The target is a heavy metal-associated domain-containing protein from Methanogenium: MPDGNNPKIHLPIKGMVCEGCVESVKKALESVEGVERAEVSLENNEAVVTYDPVHATKNTLRKAVQSAGYEVVD

The starting antibody Fv, with heavy (H:) and light (L:) chains each numbered sequentially, is: VH: EVQLVESGGGLVQPGGSLRLSCAASGYTFSKSVIHWVRQAPGKGLEWIGGININDGSTIFSPKFKGRFTISADTSKNTAYLQMNSLRAEDTAVYYCARLSDDKGFDYWGQGTLVTVSS VL: DIQMTQSPSSLSASVGDRVTITCRASSSISDYLLHWYQQKPGKAPKLLIYSASSLQSGVPSRFSGSRSGTDFTLTISSLQPEDFATYYCQQSLSGPTFGQGTKVEIK

Backbone model:
């Protein structure tokens, strides 16, 4: 049975000012191998990412956000 | 109840400057994104730009970049639109509006009138 | 850039009529990025429909939103006197932009 208990990480994000920003960050994160889903919120200034830690790390996720033009704060 | 109130409008000469205020209440101001939208008399809605209150990031319509700036003061629950080098075509009612997750602009202020005239 | 073409620019209708207003996108956009607003004379815009088809709290059920392909539609099923207003669509993909508006006049 596949492991469906992937951990969640909260990534505080700077620079999201529009709804298109949210879609860009979500798309970039969900394109990373091992990411199950990304929930991006303007109001909370964060992405909550469910991911397989064998394939992705916090740094991998940070780089995806940066490539979309935004910054992970930490 | 969520409330946005614009102020600072008035009559200004061409080439002048004016700062508008958007005072917010009824919600956590620091967890919001505020945008400015204007409407010239008898015309449609025109987006100017916005600010993420939490981190101070801004975005502008290319039309206004360089002449207008947006800022906020979280201690006063207020966002600002600084308008410089005003022209007659900047005459409009200026609204602030809150941008919510997946809901667009769910709350608007009543607007403040700016008239640019000799 | 996604261009939104709103039509008609104005219309006149009688109380009780079914009214349809369309915003056409130049290419496909997510429903989450399309919203509808009502603006009554002398008042600020008010959110009616968000995410193409979701009714904002406090908005009468005679208002609805739908999509067919690249056409987004606002429908008023039975026009009331208080529905005299201008209606705007707004897309959010490349920054918020509004359609040019549709003025609804009651005969």
């Amino acid at each position: 049975m596949p492991d469906g208990n992937n951990p969640k990480i909260h990534l505080p994000i700077k620079g999201m000012v529009c709804e298109g920003c949210v879609e860009s960050v979500k798309k970039a994160l969900e394109s990373v191998e091992g990411v199950e889903r990304a929930e991006v919120s303007l109001e909370n200034n964060e992405a909550v990412v469910t991911y397989d830690p064998v394939h992705a790390t916090k740094n991998t996720l940070r780089k995806a956000v940066q490539s979309a033009g935004y910054e992970v704060v930490d | 109840e969520v409330q946005l109130v614009e102020s600072g409008g008035g009559l200004v000469q061409p080439g002048g400057s004016l700062r508008l205020s958007c005072a917010a209440s009824g919600y956590t101001f620091s967890k919001s994104v505020i945008h400015w939208v204007r409407q010239a008399p008898g015309k449609g809605l025109e987006w100017i730009g916005g600010i993420n209150i939490n981190d101070g990031s801004t975005i502008f319509s290319p039309k206004f970049k360089g002449r207008f700036t947006i800022s906020a003061d979280t201690s006063k629950n207020t966002a600002y639109l600084q308008m410089n080098s005003l022209r007659a075509e900047d005459t409009a009612v200026y609204y602030c509006a809150r941008l919510s997750d997946d809901k667009g602009f769910d709350y608007w202020g009543q607007g403040t009138l700016v008239t640019v005239s000799s | 850039d996604i261009q939104m073409t709103q039509s008609p620019s104005s219309l006149s209708a009688s109380v009780g009529d079914r009214v349809t207003i369309t915003c056409r996108a130049s290419s496909s956009i997510s429903d989450y990025l399309l919203h509808w607003y009502q603006q009554k004379p002398g008042k600020a815009p008010k959110l009616l429909i968000y995410s193409a088809s979701s009714l904002q709290s406090g908005v009468p059920s005679r208002f609805s939103g739908s999509r067919s392909g690249t056409d987004f539609t606002l429908t008023i099923s039975s026009l009331q006197p208080e529905d005299f207003a201008t209606y705007y669509c707004q897309q959010s993909l490349s920054g918020p932009t509004f359609g040019q508006g549709t003025k609804v006049e009651i005969k």

All structures and binding effects described here are predicted by computation, not measured.

The first design changes H:aspartate 55 to glutamate and is predicted to weaken binding. Either residue, in CDR-H2, lies against target Lys14 and hydrogen-bonds to the backbone of target Gly15, so the contacts do not explain the loss. The starting Fv remains the incumbent, the best design so far.

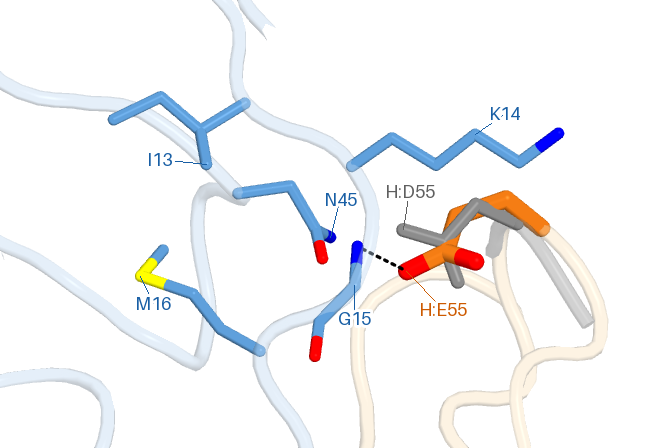
H:aspartate 55 to glutamate, with the old side chain gray, the new one orange, and target residues including Lys14, Gly15 and Asn45 blue. Each close-up shows one of several predicted models, with close polar atoms joined by dashes; the text counts only contacts that most of the models share.

Mutating H:aspartate 101 to valine in CDR-H3 is predicted to strengthen binding. The aspartate hydrogen-bonds to target Ser41, Leu42 and Glu43, but holds its negative charge close to that of Glu43. Valine instead makes nonpolar contact with target Val22 and Leu42. Elsewhere, H:Asp55 gains a hydrogen bond to target Asn45 and the H:Lys103 backbone gains one to target Glu19, while H:Ser100 loses its bond to target Glu43. Relieving repulsion and covering a hydrophobic patch probably outweigh the lost bonds. This design becomes the incumbent.

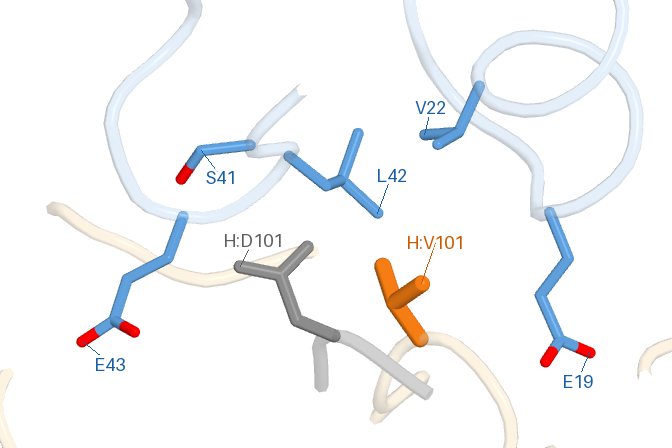
H:aspartate 101 to valine, with target Val22, Ser41, Leu42 and Glu43.

Changing H:histidine 35 to arginine is strongly disfavored by the calculation. The CDR-H1 histidine rests against target Val17 and hydrogen-bonds to its backbone, whereas the mutant cannot be placed reliably on the target. Arginine may be too long for this space.

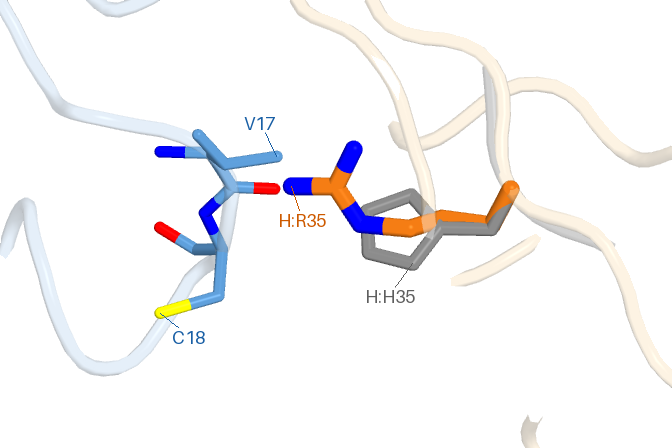
H:histidine 35 to arginine, overlaid on the incumbent's pose, with target Val17 and Cys18.

The mutation of L:leucine 93 to tyrosine in CDR-L3 is predicted to be harmless but no improvement. Leucine only grazes target Cys18, Gly20 and Cys21. Tyrosine settles against that glycine with a hydrogen bond between backbones, and H:Lys31 gains a bond to target Asn44. The added contacts bring no evident advantage, and leucine stays.

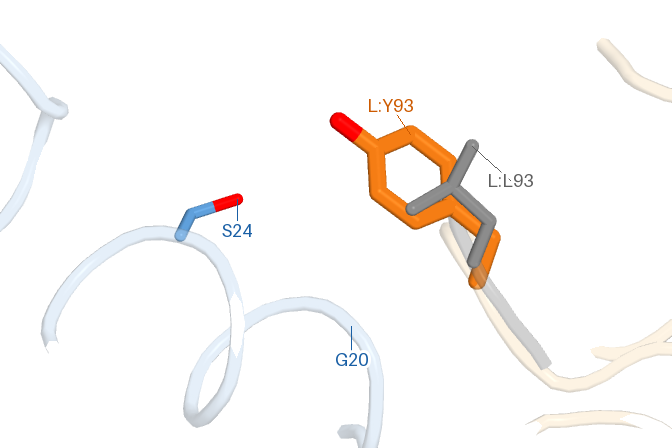
L:leucine 93 to tyrosine, with target Gly20 and Ser24.

A design combining H:glycine 50 to leucine, H:lysine 103 to arginine and L:leucine 93 to arginine is far less likely to bind, by the model. In the incumbent, H:Gly50 sits at the edge of target Val17, H:Lys103 bonds to target Glu19 through its backbone, and L:Leu93 is peripheral. No dependable complex emerges. Crowding near target Val17 by the new leucine is plausible, but the three effects cannot be separated.

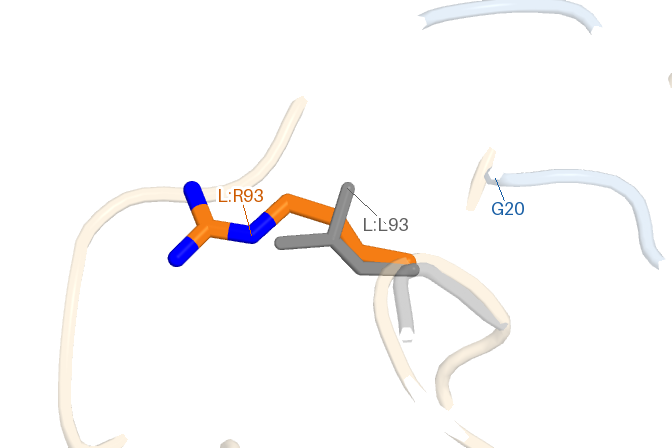
L:leucine 93 to arginine, overlaid on the incumbent's pose, with target Gly20.

Together, H:serine 57 to valine, H:leucine 99 to glycine and L:leucine 93 to threonine are predicted to weaken binding greatly. H:Ser57 normally lies against target Gly15, and H:Leu99 of CDR-H3 spans target Cys18, Glu19 and Leu42. The mutant's placement is uncertain. Glycine could leave a cavity in the interface, although the other mutations may contribute.

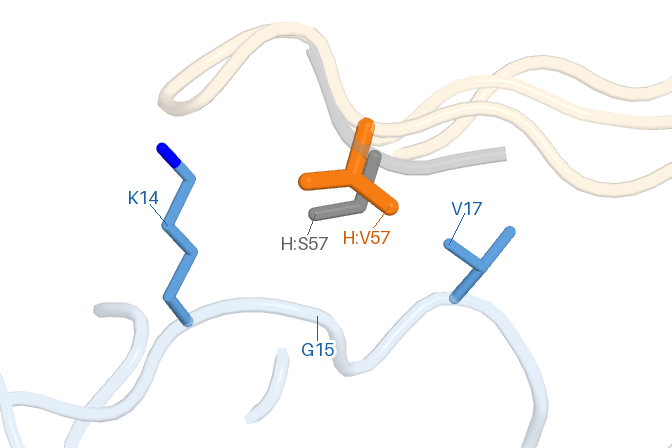
H:serine 57 to valine, with target Lys14, Gly15 and Val17.

Changing H:leucine 99 to isoleucine leaves predicted binding about the same. Isoleucine keeps the contact with target Glu19 but gives up target Cys18 and Leu42, while H:Lys31 gains a hydrogen bond to target Asn44. An aliphatic side chain of this size seems sufficient, even with different branching. The mutation is not carried forward.

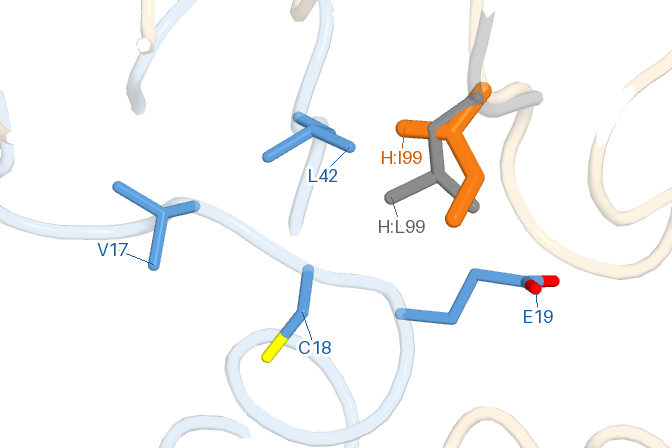
H:leucine 99 to isoleucine, with target Cys18, Glu19 and Leu42.

Mutating H:aspartate 55 to valine is predicted to be very harmful. Aspartate touches target Lys14 and hydrogen-bonds to target Asn45 and the target Gly15 backbone. Valine merely rests against that asparagine, which also loses its contact with H:Asn54. The loop appears to need the hydrogen bonds, and perhaps the negative charge near the target lysine, that a hydrocarbon side chain cannot supply.

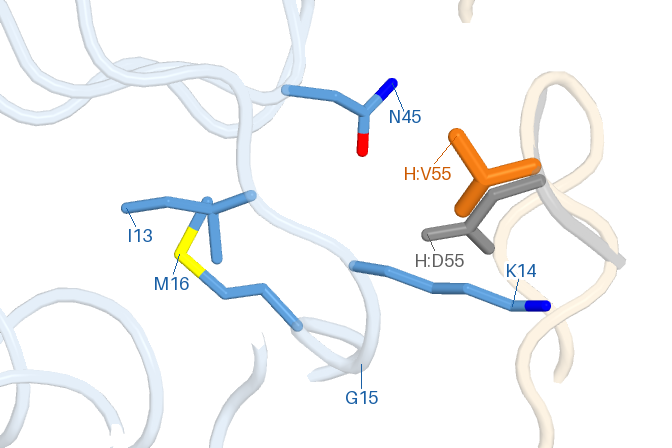
H:aspartate 55 to valine, with target Lys14, Gly15 and Asn45.

The calculation strongly disfavors pairing H:asparagine 52 to leucine with H:leucine 99 to isoleucine. The CDR-H2 asparagine hydrogen-bonds to target Asn45 and the backbone of target Met16, and the double mutant has no well-defined binding mode. Since the isoleucine is tolerated alone, the likely cause is H:Leu52, whose side chain can form neither bond.

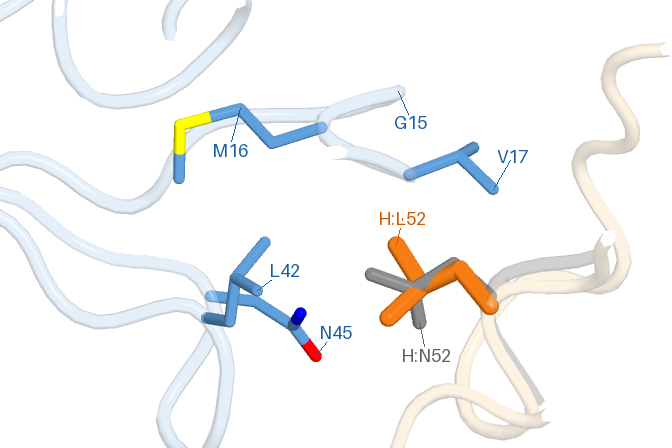
H:asparagine 52 to leucine, with target Met16, Val17 and Asn45.

With H:asparagine 52 to serine, H:valine 101 to asparagine and L:leucine 93 to arginine, the Fv is about as likely to bind as the incumbent, by the model. H:Ser52 keeps the bond to target Asn45 but not to target Met16. H:Asn101 exchanges nonpolar contacts for hydrogen bonds to the backbone of target Val40 and Leu42, and L:Arg93 only brushes target Gly20. Gains and losses may cancel, but the result suggests that shedding the negative charge at H:101 matters more than hydrophobicity. The incumbent is retained.

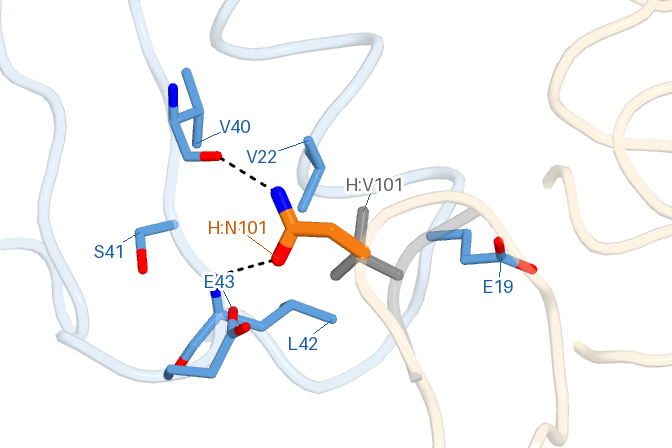
H:valine 101 to asparagine, with target Val22, Val40, Leu42 and Glu43.

Combining H:serine 57 to glycine with L:leucine 33 to serine is predicted to weaken binding sharply. Both mutations trim contacting side chains, one against target Gly15 and the other, in CDR-L1, against target Glu19. The resulting complex is too uncertain to interpret. Lost packing at either site, or a more flexible CDR-H2, could be responsible.

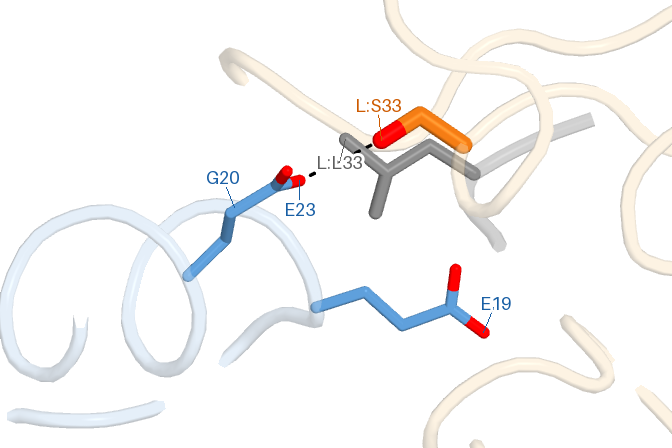
L:leucine 33 to serine, with target Glu19, Gly20 and Glu23.

Changing H:glycine 104 to arginine in CDR-H3 is predicted to be highly harmful. The glycine backbone hydrogen-bonds to target Glu19, and the mutant finds no convincing fit. Although a positive charge might complement the glutamate, there is probably no room for so large a side chain, or the loop needs a conformation that glycine allows.

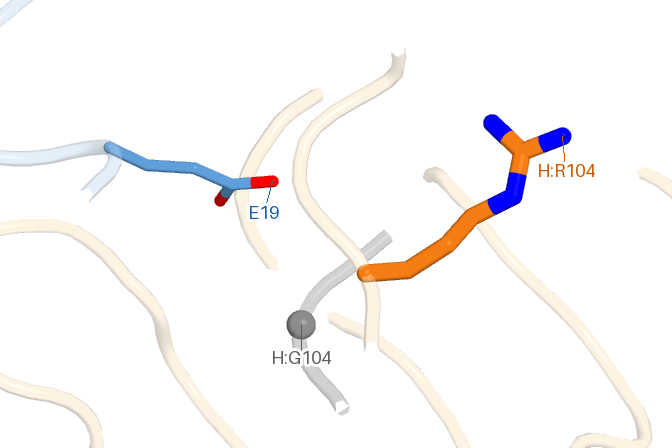
H:glycine 104 to arginine, with target Glu19.

A design carrying H:isoleucine 59 to phenylalanine and H:leucine 99 to aspartate is much less likely to bind, by the model. In the incumbent, H:Ile59 leans on target Val17 and H:Leu99 adjoins target Glu19. The mutant yields no reliable structure. Aspartate would replace nonpolar packing with a like charge beside the glutamate, and phenylalanine may crowd the valine, but neither effect is isolated.

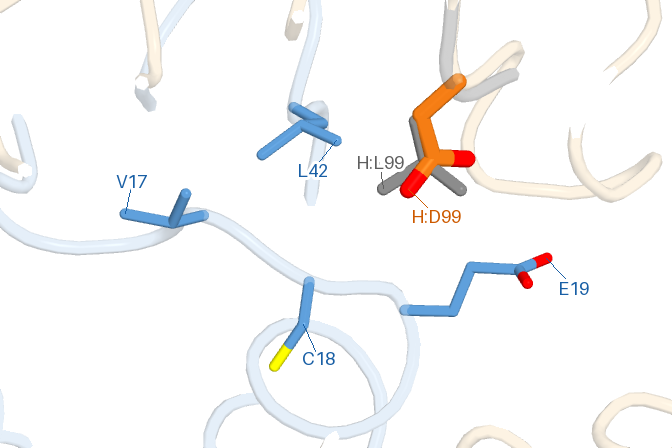
H:leucine 99 to aspartate, overlaid on the incumbent's pose, with target Cys18, Glu19 and Leu42.

The combination of H:aspartate 102 to lysine, L:tyrosine 32 to aspartate and L:serine 92 to glycine is favored by the calculation. H:Lys102 keeps a backbone hydrogen bond to target Glu19 while removing a negative charge beside it. L:Gly92 gives up the serine's contacts with that glutamate but preserves the backbone bond to target Gly20. L:Asp32, like the tyrosine, hardly reaches the target, and H:Lys31 gains a bond to target Asn44. Reduced repulsion is a reasonable explanation, though no single mutation can be credited. All three pass into the new incumbent.

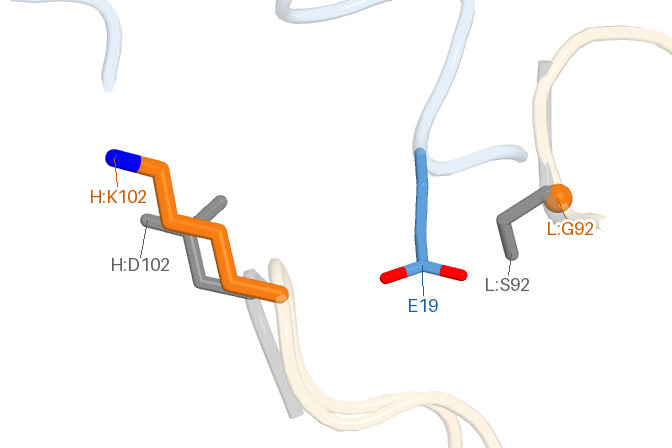
L:serine 92 to glycine and H:aspartate 102 to lysine, with target Glu19.

Introducing H:asparagine 52 to phenylalanine alongside H:isoleucine 59 to arginine is predicted to weaken binding severely. The first removes the side chain that bonds to target Met16 and Asn45, and the second puts a charge where isoleucine meets target Val17. Either could account for the lack of a credible modelled complex.

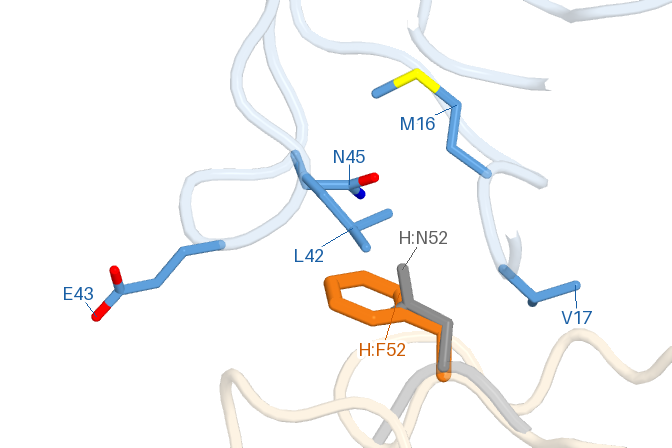
H:asparagine 52 to phenylalanine, with target Met16, Val17 and Asn45.

Jointly, L:leucine 33 to phenylalanine and L:proline 96 to isoleucine are predicted to be helpful. Where leucine touches target Glu19, the larger ring reaches both Glu19 and Glu23, a turn apart on the target helix. L:Leu93 also gains contact with target Glu23, while target Glu19 loses its bond to H:Gly104 and its packing with L:His35. Broader coverage of the helix may explain the gain. Neither residue at L:96 touches the target consistently, but an indirect effect through CDR-L3 is possible. Both mutations are kept in the incumbent.

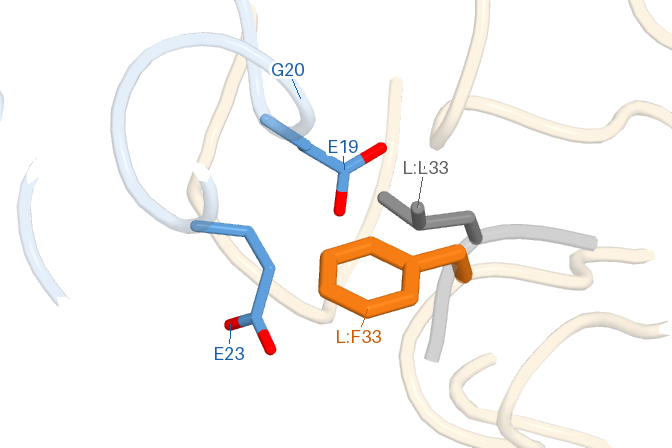
L:leucine 33 to phenylalanine, with target Glu19, Gly20 and Glu23.

The set of H:isoleucine 51 to methionine, H:aspartate 55 to leucine and H:leucine 99 to phenylalanine is heavily disfavored by the calculation. H:Ile51 makes only glancing contact with target Val17, whereas H:Asp55 engages target Lys14 and Gly15, and H:Leu99 covers target Cys18 and Glu19. The mutant's position is unresolved. Loss of the aspartate echoes the earlier valine mutation there, and the aromatic ring may add crowding.

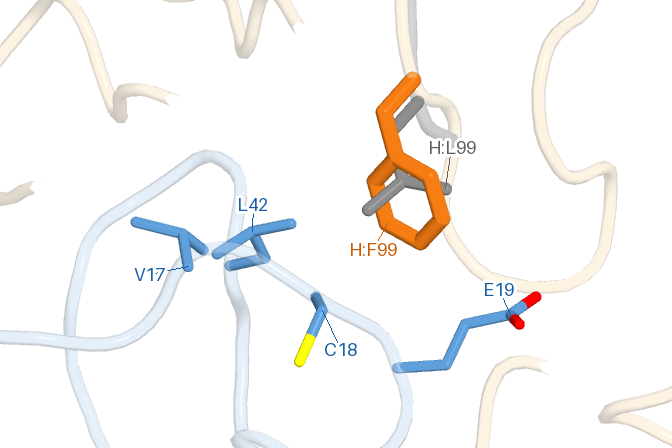
H:leucine 99 to phenylalanine, with target Cys18, Glu19 and Leu42.

Mutating H:valine 33 to phenylalanine in CDR-H1 makes the Fv far less likely to bind, by the model. Both side chains contact target Val17 and Leu42, but the surroundings change. H:Val101 leaves target Val22 and meets target Glu43, H:Asn52 comes against target Val17, and L:Phe33 loses target Glu23. The ring seems to nudge the Fv away from the target helix, and the valine stays.

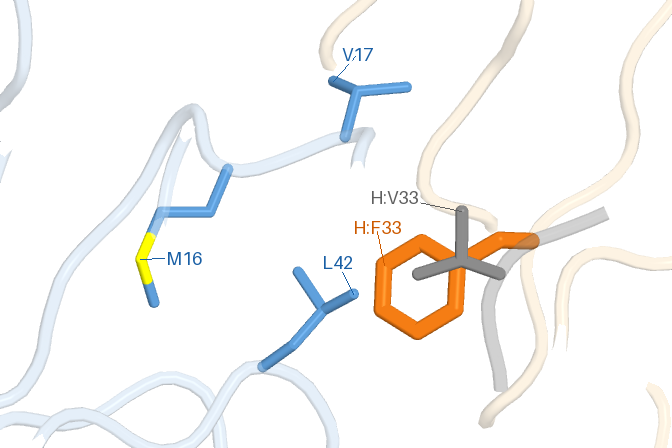
H:valine 33 to phenylalanine, with target Met16, Val17 and Leu42.

The best design overall carries H:Val101, H:Lys102, L:Asp32, L:Phe33, L:Gly92 and L:Ile96. It is predicted to bind much more strongly than the starting Fv, with a confidently modelled interface. Its sequence is: VH: EVQLVESGGGLVQPGGSLRLSCAASGYTFSKSVIHWVRQAPGKGLEWIGGININDGSTIFSPKFKGRFTISADTSKNTAYLQMNSLRAEDTAVYYCARLSVKKGFDYWGQGTLVTVSS VL: DIQMTQSPSSLSASVGDRVTITCRASSSISDDFLHWYQQKPGKAPKLLIYSASSLQSGVPSRFSGSRSGTDFTLTISSLQPEDFATYYCQQGLSGITFGQGTKVEIK

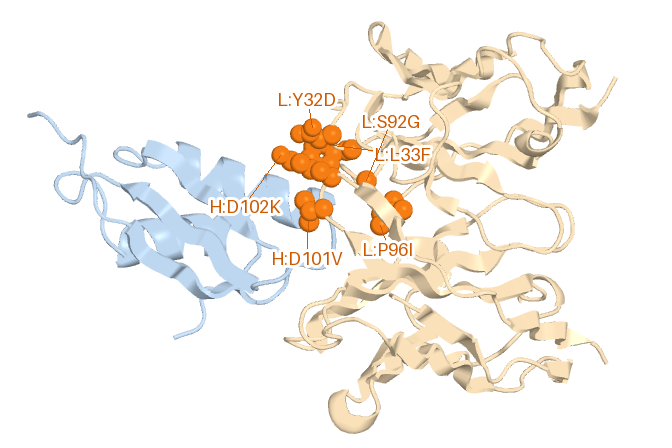
The final complex, with the target pale blue, the binder pale orange, and side chains that differ from the start as orange spheres.

Against this target, the predictions favor short polar side chains in CDR-H2, where H:Asn52, H:Asp55 and H:Ser57 together hydrogen-bond to target Asn45 and the backbone of target Gly15 and Met16. Aspartate is preferred over both glutamate and valine at H:55, while serine is tolerated at H:52 in one combination. Around target Val17, Cys18 and Leu42, they favor moderately sized aliphatic residues at H:33, H:59 and H:99, with H:His35 bonding to the target backbone.

Near target Glu19 and Glu43, the favored CDR-H3 has a neutral residue at H:101, lysine rather than aspartate at H:102, and glycine at H:104. The favored light chain holds the target helix through hydrogen bonds from L:His35 and the L:92 backbone, with a large nonpolar side chain at L:33, whereas L:93 accepts varied residues. Support for H:Lys102 and L:Phe33 comes only from combined mutations.

The predictions argue against acidic CDR-H3 residues beside the target glutamates, hydrophobic replacements at H:52 and H:55, and added bulk at H:33, H:35 or H:104, even when the new charge looks complementary.